# Changes to an antibody Fv against a Lactobacillaceae helix-turn-helix regulator

The target was a helix-turn-helix transcriptional regulator from Lactobacillaceae: MSLKEIRKQRGITQLNLVDMLYEDKYIISATVISNFEHGKSIEIDTINRIAKVLNVPVEELYTDEIRASNSK

Starting Fv, with heavy chain (HC) and light chain (LC) each numbered sequentially: VH: EVQLVESGGGLVQPGGSLRLSCAASGFTLNNYRIHWVRQAPGKGLEWVASIYPIRGSTSYADSVKGRFTISADTSKNTAYLQMNSLRAEDTAVYYCARENLVEIGGGVVYLFEYWGQGTLVTVSS VL: DIQMTQSPSSLSASVGDRVTITCRASQSVIGDNLAWYQQKPGKAPKLLIYSASILQSGVPSRFSGSRSGTDFTLTISSLQPEDFATYYCQQFHFTLSATFGQGTKVELK

In silico complex, binder last:
Amino acid sequence: MSLKEIRKQRGITQLNLVDMLYEDKYIISATVISNFEHGKSIEIDTINRIAKVLNVPVEELYTDEIRASNSK
Amino acid sequence: EVQLVESGGGLVQPGGSLRLSCAASGFTLNNYRIHWVRQAPGKGLEWVASIYPIRGSTSYADSVKGRFTISADTSKNTAYLQMNSLRAEDTAVYYCARENLVEIGGGVVYLFEYWGQGTLVTVSS
Amino acid sequence: DIQMTQSPSSLSASVGDRVTITCRASQSVIGDNLAWYQQKPGKAPKLLIYSASILQSGVPSRFSGSRSGTDFTLTISSLQPEDFATYYCQQFHFTLSATFGQGTKVELK
Repeated sequence: MSLKEIRKQRGITQLNLVDMLYEDKYIISATVISNFEHGKSIEIDTINRIAKVLNVPVEELYTDEIRASNSK
Repeated sequence: EVQLVESGGGLVQPGGSLRLSCAASGFTLNNYRIHWVRQAPGKGLEWVASIYPIRGSTSYADSVKGRFTISADTSKNTAYLQMNSLRAEDTAVYYCARENLVEIGGGVVYLFEYWGQGTLVTVSS
Repeated sequence: DIQMTQSPSSLSASVGDRVTITCRASQSVIGDNLAWYQQKPGKAPKLLIYSASILQSGVPSRFSGSRSGTDFTLTISSLQPEDFATYYCQQFHFTLSATFGQGTKVELK
């Protein structure tokens, strides 16, 4: 699965996810989430924080293509 | 269309209890913070409590802590305010409001764009 | 505790007047996370301005907001008959709570 698929399955918009992070005092823009979902690099701390608020392993946030590439 | 409809107001004696409802439509309540704001007759607005259902987070004004409990039933898309040990100073119109988040210049700001029309609670002997 | 003090508490004005309402925070607030609301008797508050200076969609351009330090200002450049109401400033205190000013009633002279 990917971050985008997890979000959509839970009915969470990108801005809803920003709001969840803000409650944990972690402030990012929706552009950061959009960039990650479009395959761009973001800070590792941000990836870990997203995984934490969604209660999923970090590897679940990446697309299957990126996961397969990294396992090699 | 986003709408909020309060209900459950009425006349109650001091020390009594009342439960207010905030029925939401046009959005998924679970994903937004819902606030209760009250206004005593002829007075200003006073923030009372908030809930963020997806996180289970709640917050209360000092004036109501220990007496009021905010909750949500996401299956009914409805938030509640349980008011116990009511006092005369709790007499007010109670509004529910949805907190909106807007992204500006790489930061975030919050606002109350959507309000219900209010429900009157009167605490009197 | 952050408190929002509005001034004046009430004012009398004529149609066409420039009206200025000030809201002062008791200490520094984070960013420009302050909103202005208009309320008419028997109605819920209506959002006018957010982020101290940004006009909500559908609000007439005669309304404006500004900030100088801990002072926030709502200005009505030319008062109209529908603008006689009570105005509130409101600040969000990090995600879960909010604080309102005590309000400013604008009355017809």

Every structure here was computed, and every statement about binding is a prediction from a modelled interface rather than a measurement.

Variant 1. The outcome of HC Y52L + LC G31D was a predicted gain in binding. In CDR-H2, HC Y52 had rested against target D19, M20 and E23. The smaller leucine kept only E23, and HC R33 now packed against E23 too. LC position 31 made no lasting contact in either form. The contacts do not clearly explain the gain, and neither change can be credited alone. Both entered the baseline.

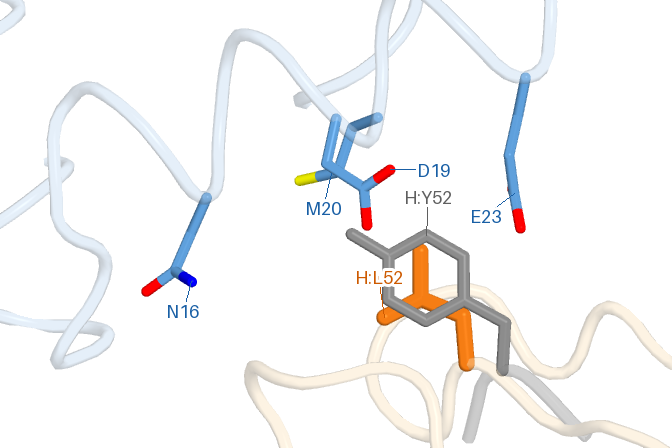
HC Y52L beside target N16, D19, M20 and E23, with the old side chain gray, the new one orange and target residues blue. Each close-up shows one of several predicted models, with close polar atoms joined by dashes; a bond that most other predictions lack is treated as absent in the text.

Variant 2. In the presence of HC L101P, modelled binding appeared diminished. The CDR-H3 leucine had packed against target L15 and D19, and the variant could not be placed reliably on the target. Proline has less reach, lacks a backbone NH and restricts loop shape, any of which could have mattered. The baseline stayed.

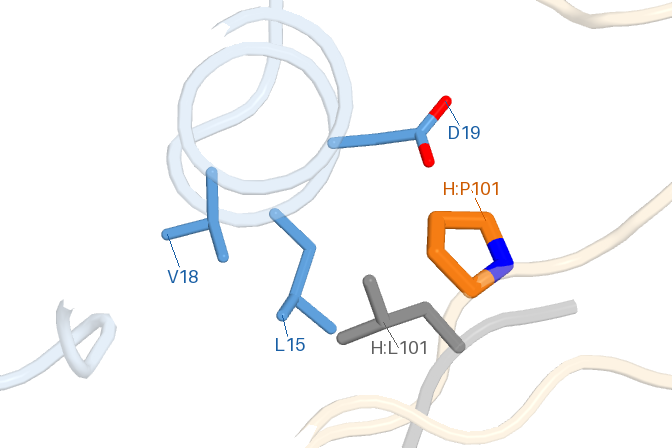
HC L101P with target L15, V18 and D19.

Variant 3. HC R55K + E103I was judged strongly detrimental to predicted binding and was dropped. HC R55 had formed salt bridges with target E23 and D24, packed on M20 and E23, and hydrogen-bonded to the M20 backbone. HC E103 had lain against target S29 and A30, bonding to the A30 backbone. No dependable pose emerged. Lysine keeps arginine's charge but not its broad array of donors, and isoleucine's side chain cannot hydrogen-bond, so either change could have been costly.

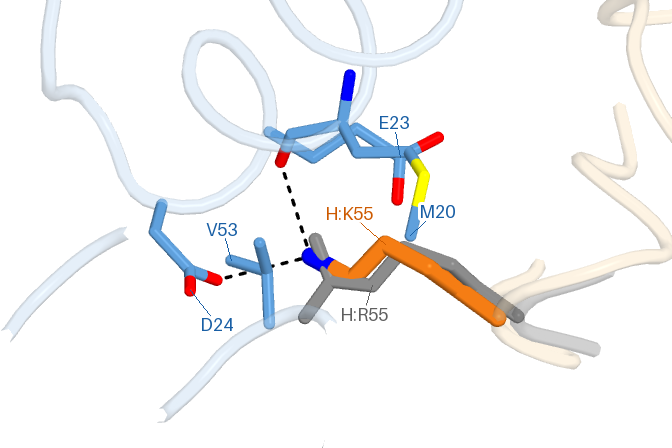
HC R55K with target M20, E23, D24 and V53.

Variant 4. The outcome of HC S57D was a large predicted loss of binding. The CDR-H2 serine had hydrogen-bonded to target E23, and the variant had no trustworthy pose. Aspartate probably replaced a suitable donor with a negative charge facing another negative charge. Serine was retained.

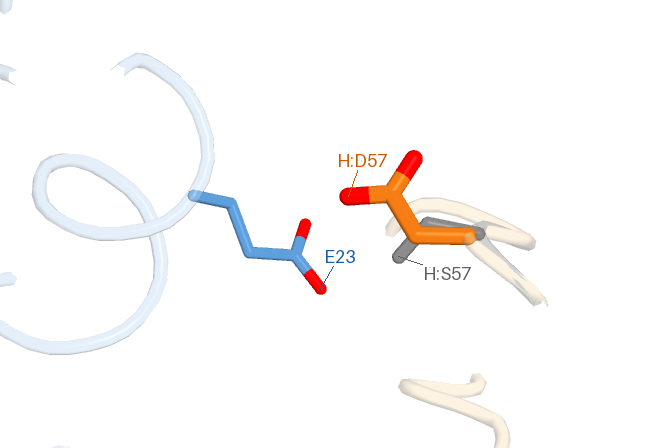
HC S57D, overlaid on the earlier design's pose, with target E23.

Variant 5. With HC L101Y + Y110L, computed binding appeared greatly diminished. HC L101 had covered target L15 and D19, while HC Y110 had hydrogen-bonded to D19 and packed on D19 and Y22. The model could not settle on a placement. A ring may have crowded position 101, or losing one may have left target Y22 poorly supported. Neither change was kept.

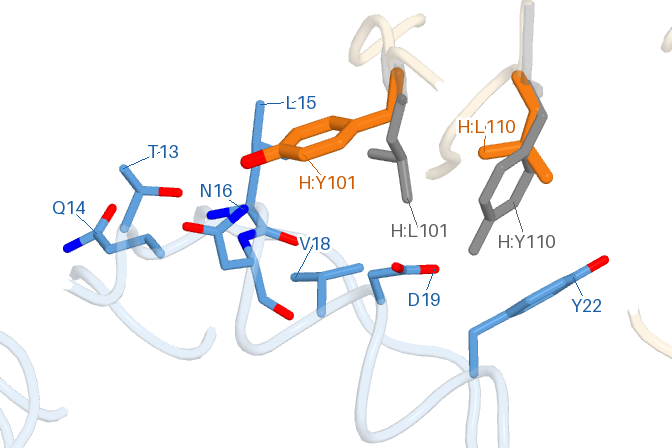
HC L101Y + Y110L, overlaid on the earlier design's pose, with target residues including L15, D19 and Y22.

Variant 6. The predicted verdict on HC N31R + L52Q + R55I + Y110H was strongly detrimental. These positions had engaged target G11 and N16, E23, M20 through D24, and D19 and Y22, respectively. Isoleucine could not have preserved the salt bridges of HC R55, but with four changes and no reliable structure, the cause remained open. The baseline stood.

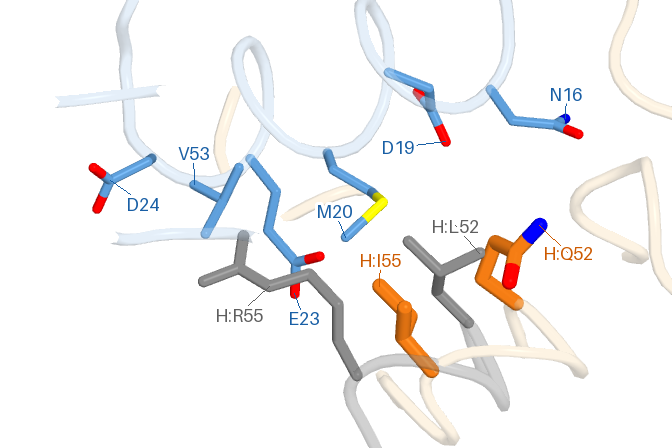
HC R55I and L52Q with target N16, D19, M20, E23, D24 and V53.

Variant 7. HC N31Q brought a predicted gain in binding. In CDR-H1, the asparagine had hydrogen-bonded to the backbone of target G11 and, through its own backbone, to target N16. Glutamine kept both bonds and added packing on N16, although HC L52 loosened from target E23. The extra methylene plausibly let the same amide reach its partner while covering more surface. This became the baseline.

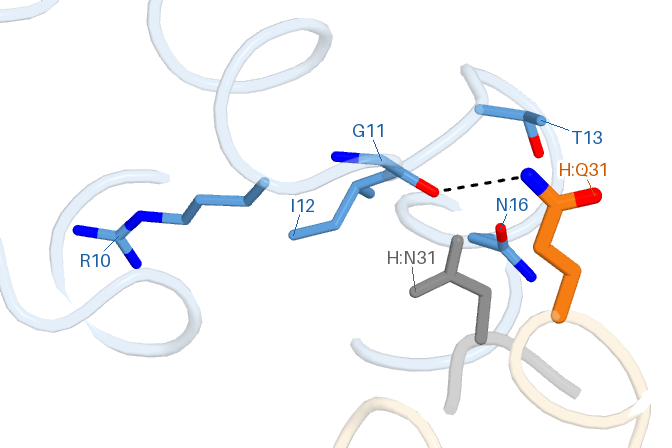
HC N31Q with target R10, G11, I12, T13 and N16.

Variant 8. In the presence of HC L52V + LC F94M, modelled binding appeared much weaker. HC L52 had only grazed target D19, M20 and E23, whereas LC F94, in CDR-L3, had packed against Y22, K25 and I27. No convincing pose was found. Trading a flat ring for a flexible chain may have hurt, but so may the shorter, branched valine. Both were discarded.

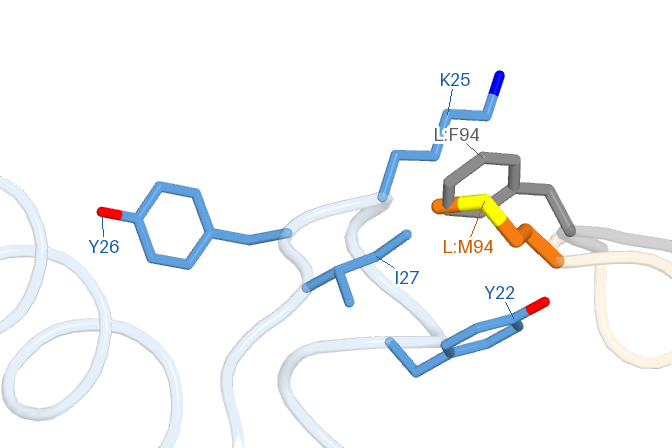
LC F94M, overlaid on the earlier design's pose, with target Y22, K25, Y26 and I27.

Variant 9. LC F94I was judged detrimental to predicted binding. Phenylalanine had spanned target Y22, K25 and I27, while isoleucine packed only on I27. In this loop context, the smaller side chain apparently covered too little of the patch. The baseline kept phenylalanine.

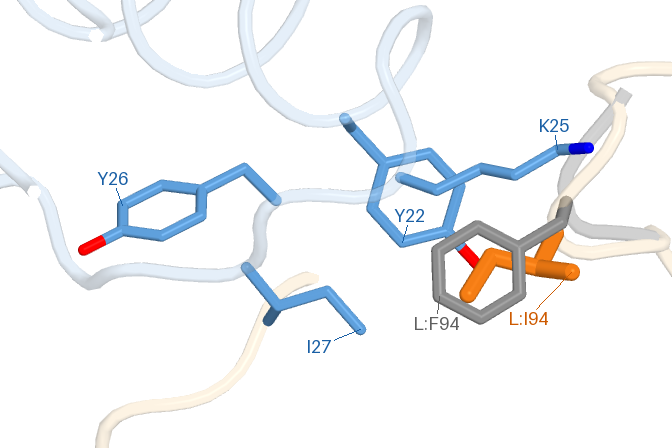
LC F94I with target Y22, K25, Y26 and I27.

Variant 10. The outcome of HC Y110F was a predicted gain in binding. Removing the hydroxyl ended the hydrogen bond and packing with target D19, while the ring stayed against Y22. A hydrogen bond helps only if it repays the cost of stripping water from both partners. This one may not have, especially as HC R33 had offered D19 a salt bridge from the start. The change was carried forward.

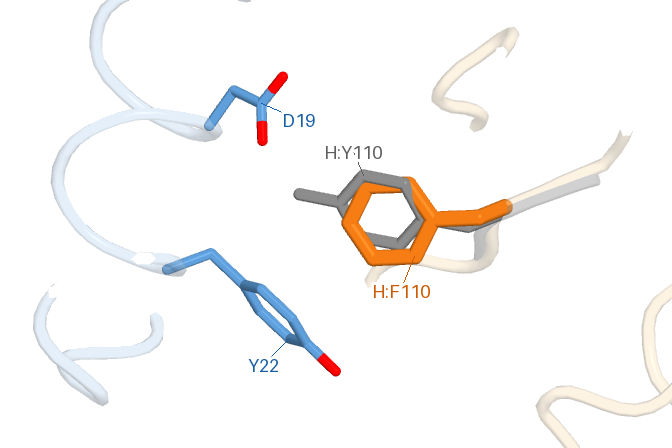
HC Y110F with target D19 and Y22.

Variant 11. With LC T95N, modelled binding appeared unaffected. Neither threonine nor asparagine held a steady contact with the target, so exchanging small polar side chains at this CDR-L3 position probably left the interface alone. The baseline did not change.

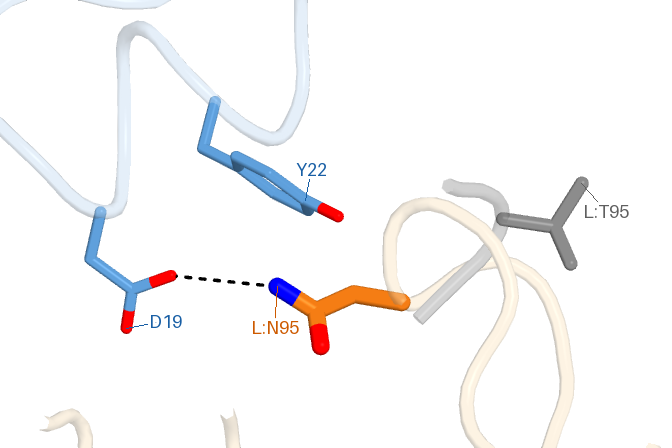
LC T95N with target D19 and Y22.

Variant 12. HC Q31H + L52N + E103M + LC N33Y was rated strongly detrimental to predicted binding. HC Q31 had bonded to target G11 and N16, and HC E103 had packed on L15, S29 and A30 while bonding to the A30 backbone. HC L52 and LC N33 had made only glancing contacts. Disturbing two polar anchors at once was a plausible cause, but the pose was too uncertain to tell. Nothing was kept.

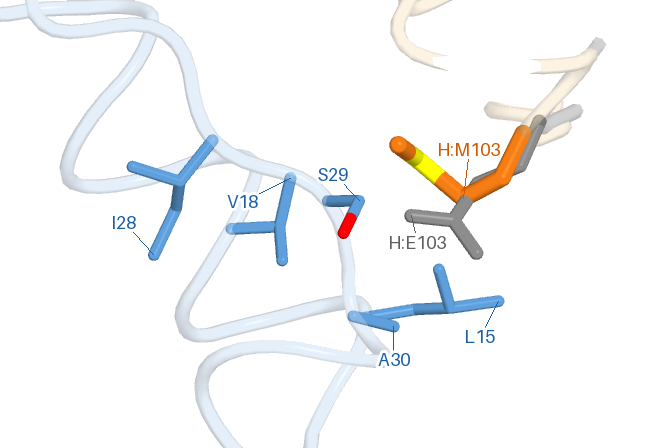
HC E103M with target L15, V18, I28, S29 and A30.

Variant 13. HC V108P + LC F94I led to a large predicted loss of binding and was set aside. Both original residues had packed against target Y22, with LC F94 also reaching K25 and I27. LC F94I alone had cost less and still given a pose, whereas this pair gave no reliable one. That suggested added harm from proline in CDR-H3, although the baseline had changed in between.

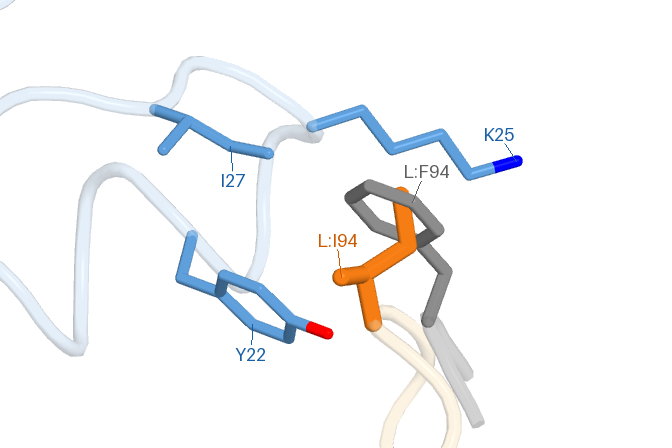
LC F94I, overlaid on the earlier design's pose, with target Y22, K25 and I27.

Variant 14. In the presence of HC Q31E + F110Y, computed binding appeared sharply diminished. Glutamate kept the bond from its backbone to target N16 and touched G11, but lost the G11 hydrogen bond, as expected when a carboxylate cannot donate to a carbonyl. Tyrosine regained its bond to target D19. HC E103 also slipped off target L15, and HC V108 off Y22. Reversing variant 10 probably explained part of the loss and the missing amide more. Both changes were rejected.

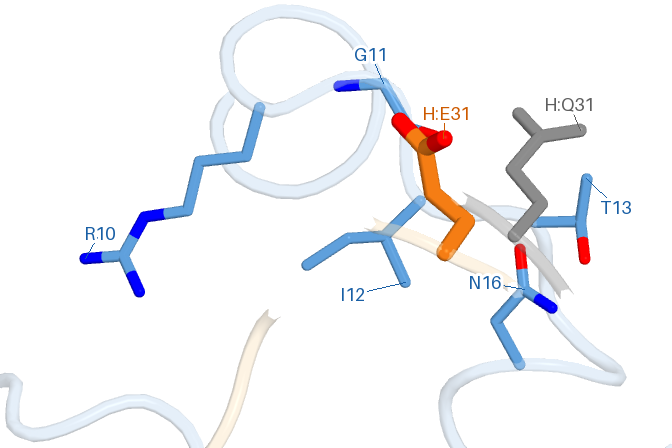
HC Q31E with target R10, G11, I12, T13 and N16.

Variant 15. The predicted verdict on HC L52K + LC L96W was strongly detrimental. HC L52 had skimmed target D19, M20 and E23, and LC L96 had packed on Y22 and E23. The variant could not be docked with confidence. Lysine might seem suited to this acidic patch, but it would have sat near HC R33 and R55, and tryptophan may have been too bulky. The baseline stayed.

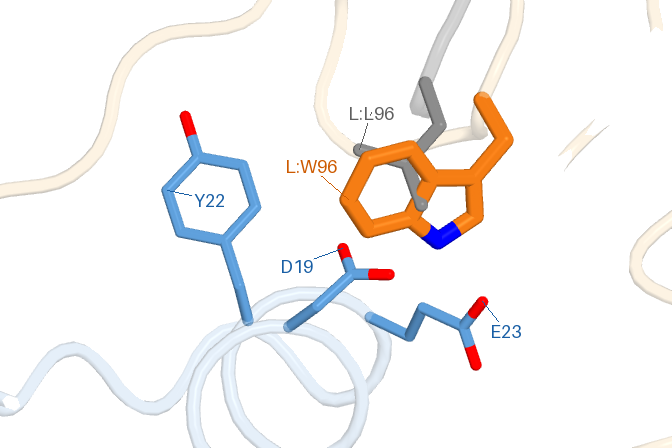
LC L96W with target D19, Y22 and E23.

Variant 16. The outcome of LC L96Y was a predicted loss of binding. Tyrosine packed against target Y22 and E23 just as leucine had, so the contacts did not explain the result. Together with variant 15, it hinted that large rings fitted this site poorly. Leucine was retained.

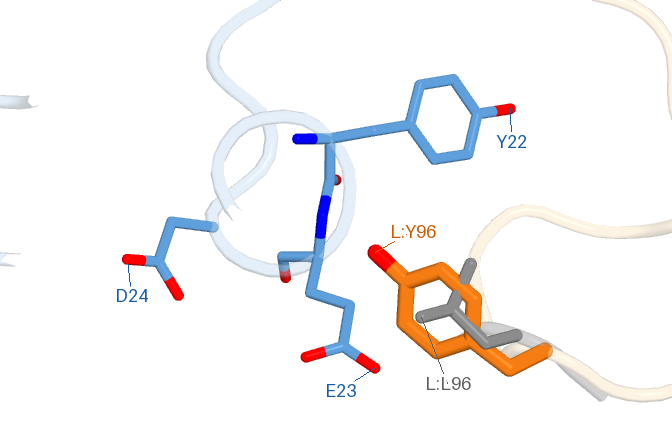
LC L96Y with target Y22, E23 and D24.

Variant 17. With HC N30F + LC F92R + H93D + F94I, modelled binding appeared enhanced. HC F30 and LC R92 made new, faint contacts, the first with target R10 and G11 and the second with Y22. LC D93 brushed Y22 as histidine had. LC I94 gave up target I27 but held Y22 and K25, the reverse of variant 9, and HC I54 gained packing on target N16. The altered neighbours may have repositioned the isoleucine, though no single change could be credited. All four entered the baseline.

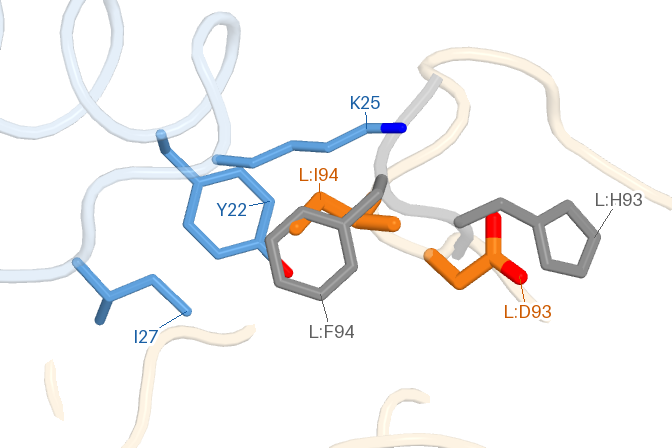
LC F94I and H93D with target Y22, K25 and I27.

Variant 18. HC L52F + I54V + L101M + E103R was judged inconsequential for predicted binding. HC F52 packed on target N16, D19, M20 and E23, far more than leucine had, and HC V54 kept I12, N16 and M20. HC M101 added target L15 and V18 to D19. HC R103 packed on target A30 and T31 but gave up L15, S29 and the A30 backbone bond, while HC G106 formed its own backbone bond to A30. LC I94 lost target K25. Gains and losses may have cancelled, and the baseline stayed.

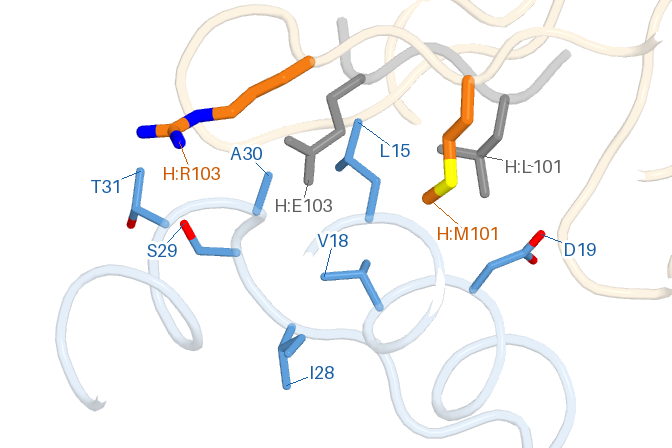
HC E103R and L101M with target L15, V18, D19, I28, S29, A30 and T31.

The best design was variant 17, carrying HC N30F + N31Q + Y52L + Y110F and LC G31D + F92R + H93D + F94I. It had a confidently modelled interface and was predicted to bind far better than the starting Fv.

Final sequences: VH: EVQLVESGGGLVQPGGSLRLSCAASGFTLFQYRIHWVRQAPGKGLEWVASILPIRGSTSYADSVKGRFTISADTSKNTAYLQMNSLRAEDTAVYYCARENLVEIGGGVVFLFEYWGQGTLVTVSS VL: DIQMTQSPSSLSASVGDRVTITCRASQSVIDDNLAWYQQKPGKAPKLLIYSASILQSGVPSRFSGSRSGTDFTLTISSLQPEDFATYYCQQRDITLSATFGQGTKVELK

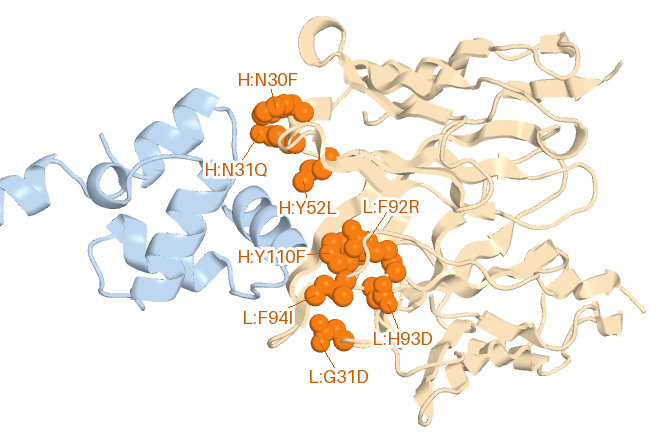
The whole final complex, with the target pale blue, the binder pale orange and side chains that differ from the start as orange spheres.

Against this target, the predictions favored positive charges and hydrogen-bond donors facing its acidic helical residues. HC R33 paired with target D19 and E23, HC R55 with E23 and D24, and HC S57 bonded to E23. At the target's G11 loop, they favored a long neutral amide, HC Q31. HC E103 bonded to the backbone of target A30, although a variant with arginine there held level alongside other changes.

Around these polar contacts, the predictions favored nonpolar packing: HC I54 on target I12, N16 and M20, HC L101 on D19, and LC L96 on E23. Target Y22 was best served by HC V108, a hydroxyl-free ring at HC 110, and a hydrophobic residue at LC 94 whose best shape seemed to depend on its neighbours.

The predictions disfavored aspartate at HC 57, proline at HC 101 and tyrosine at LC 96. Less certainly, because other changes came with them, they disfavored glutamate at HC 31, proline at HC 108, tryptophan at LC 96 and replacing HC R55. HC E99 remained close to the like-charged target D19, a possible liability that no variant tested.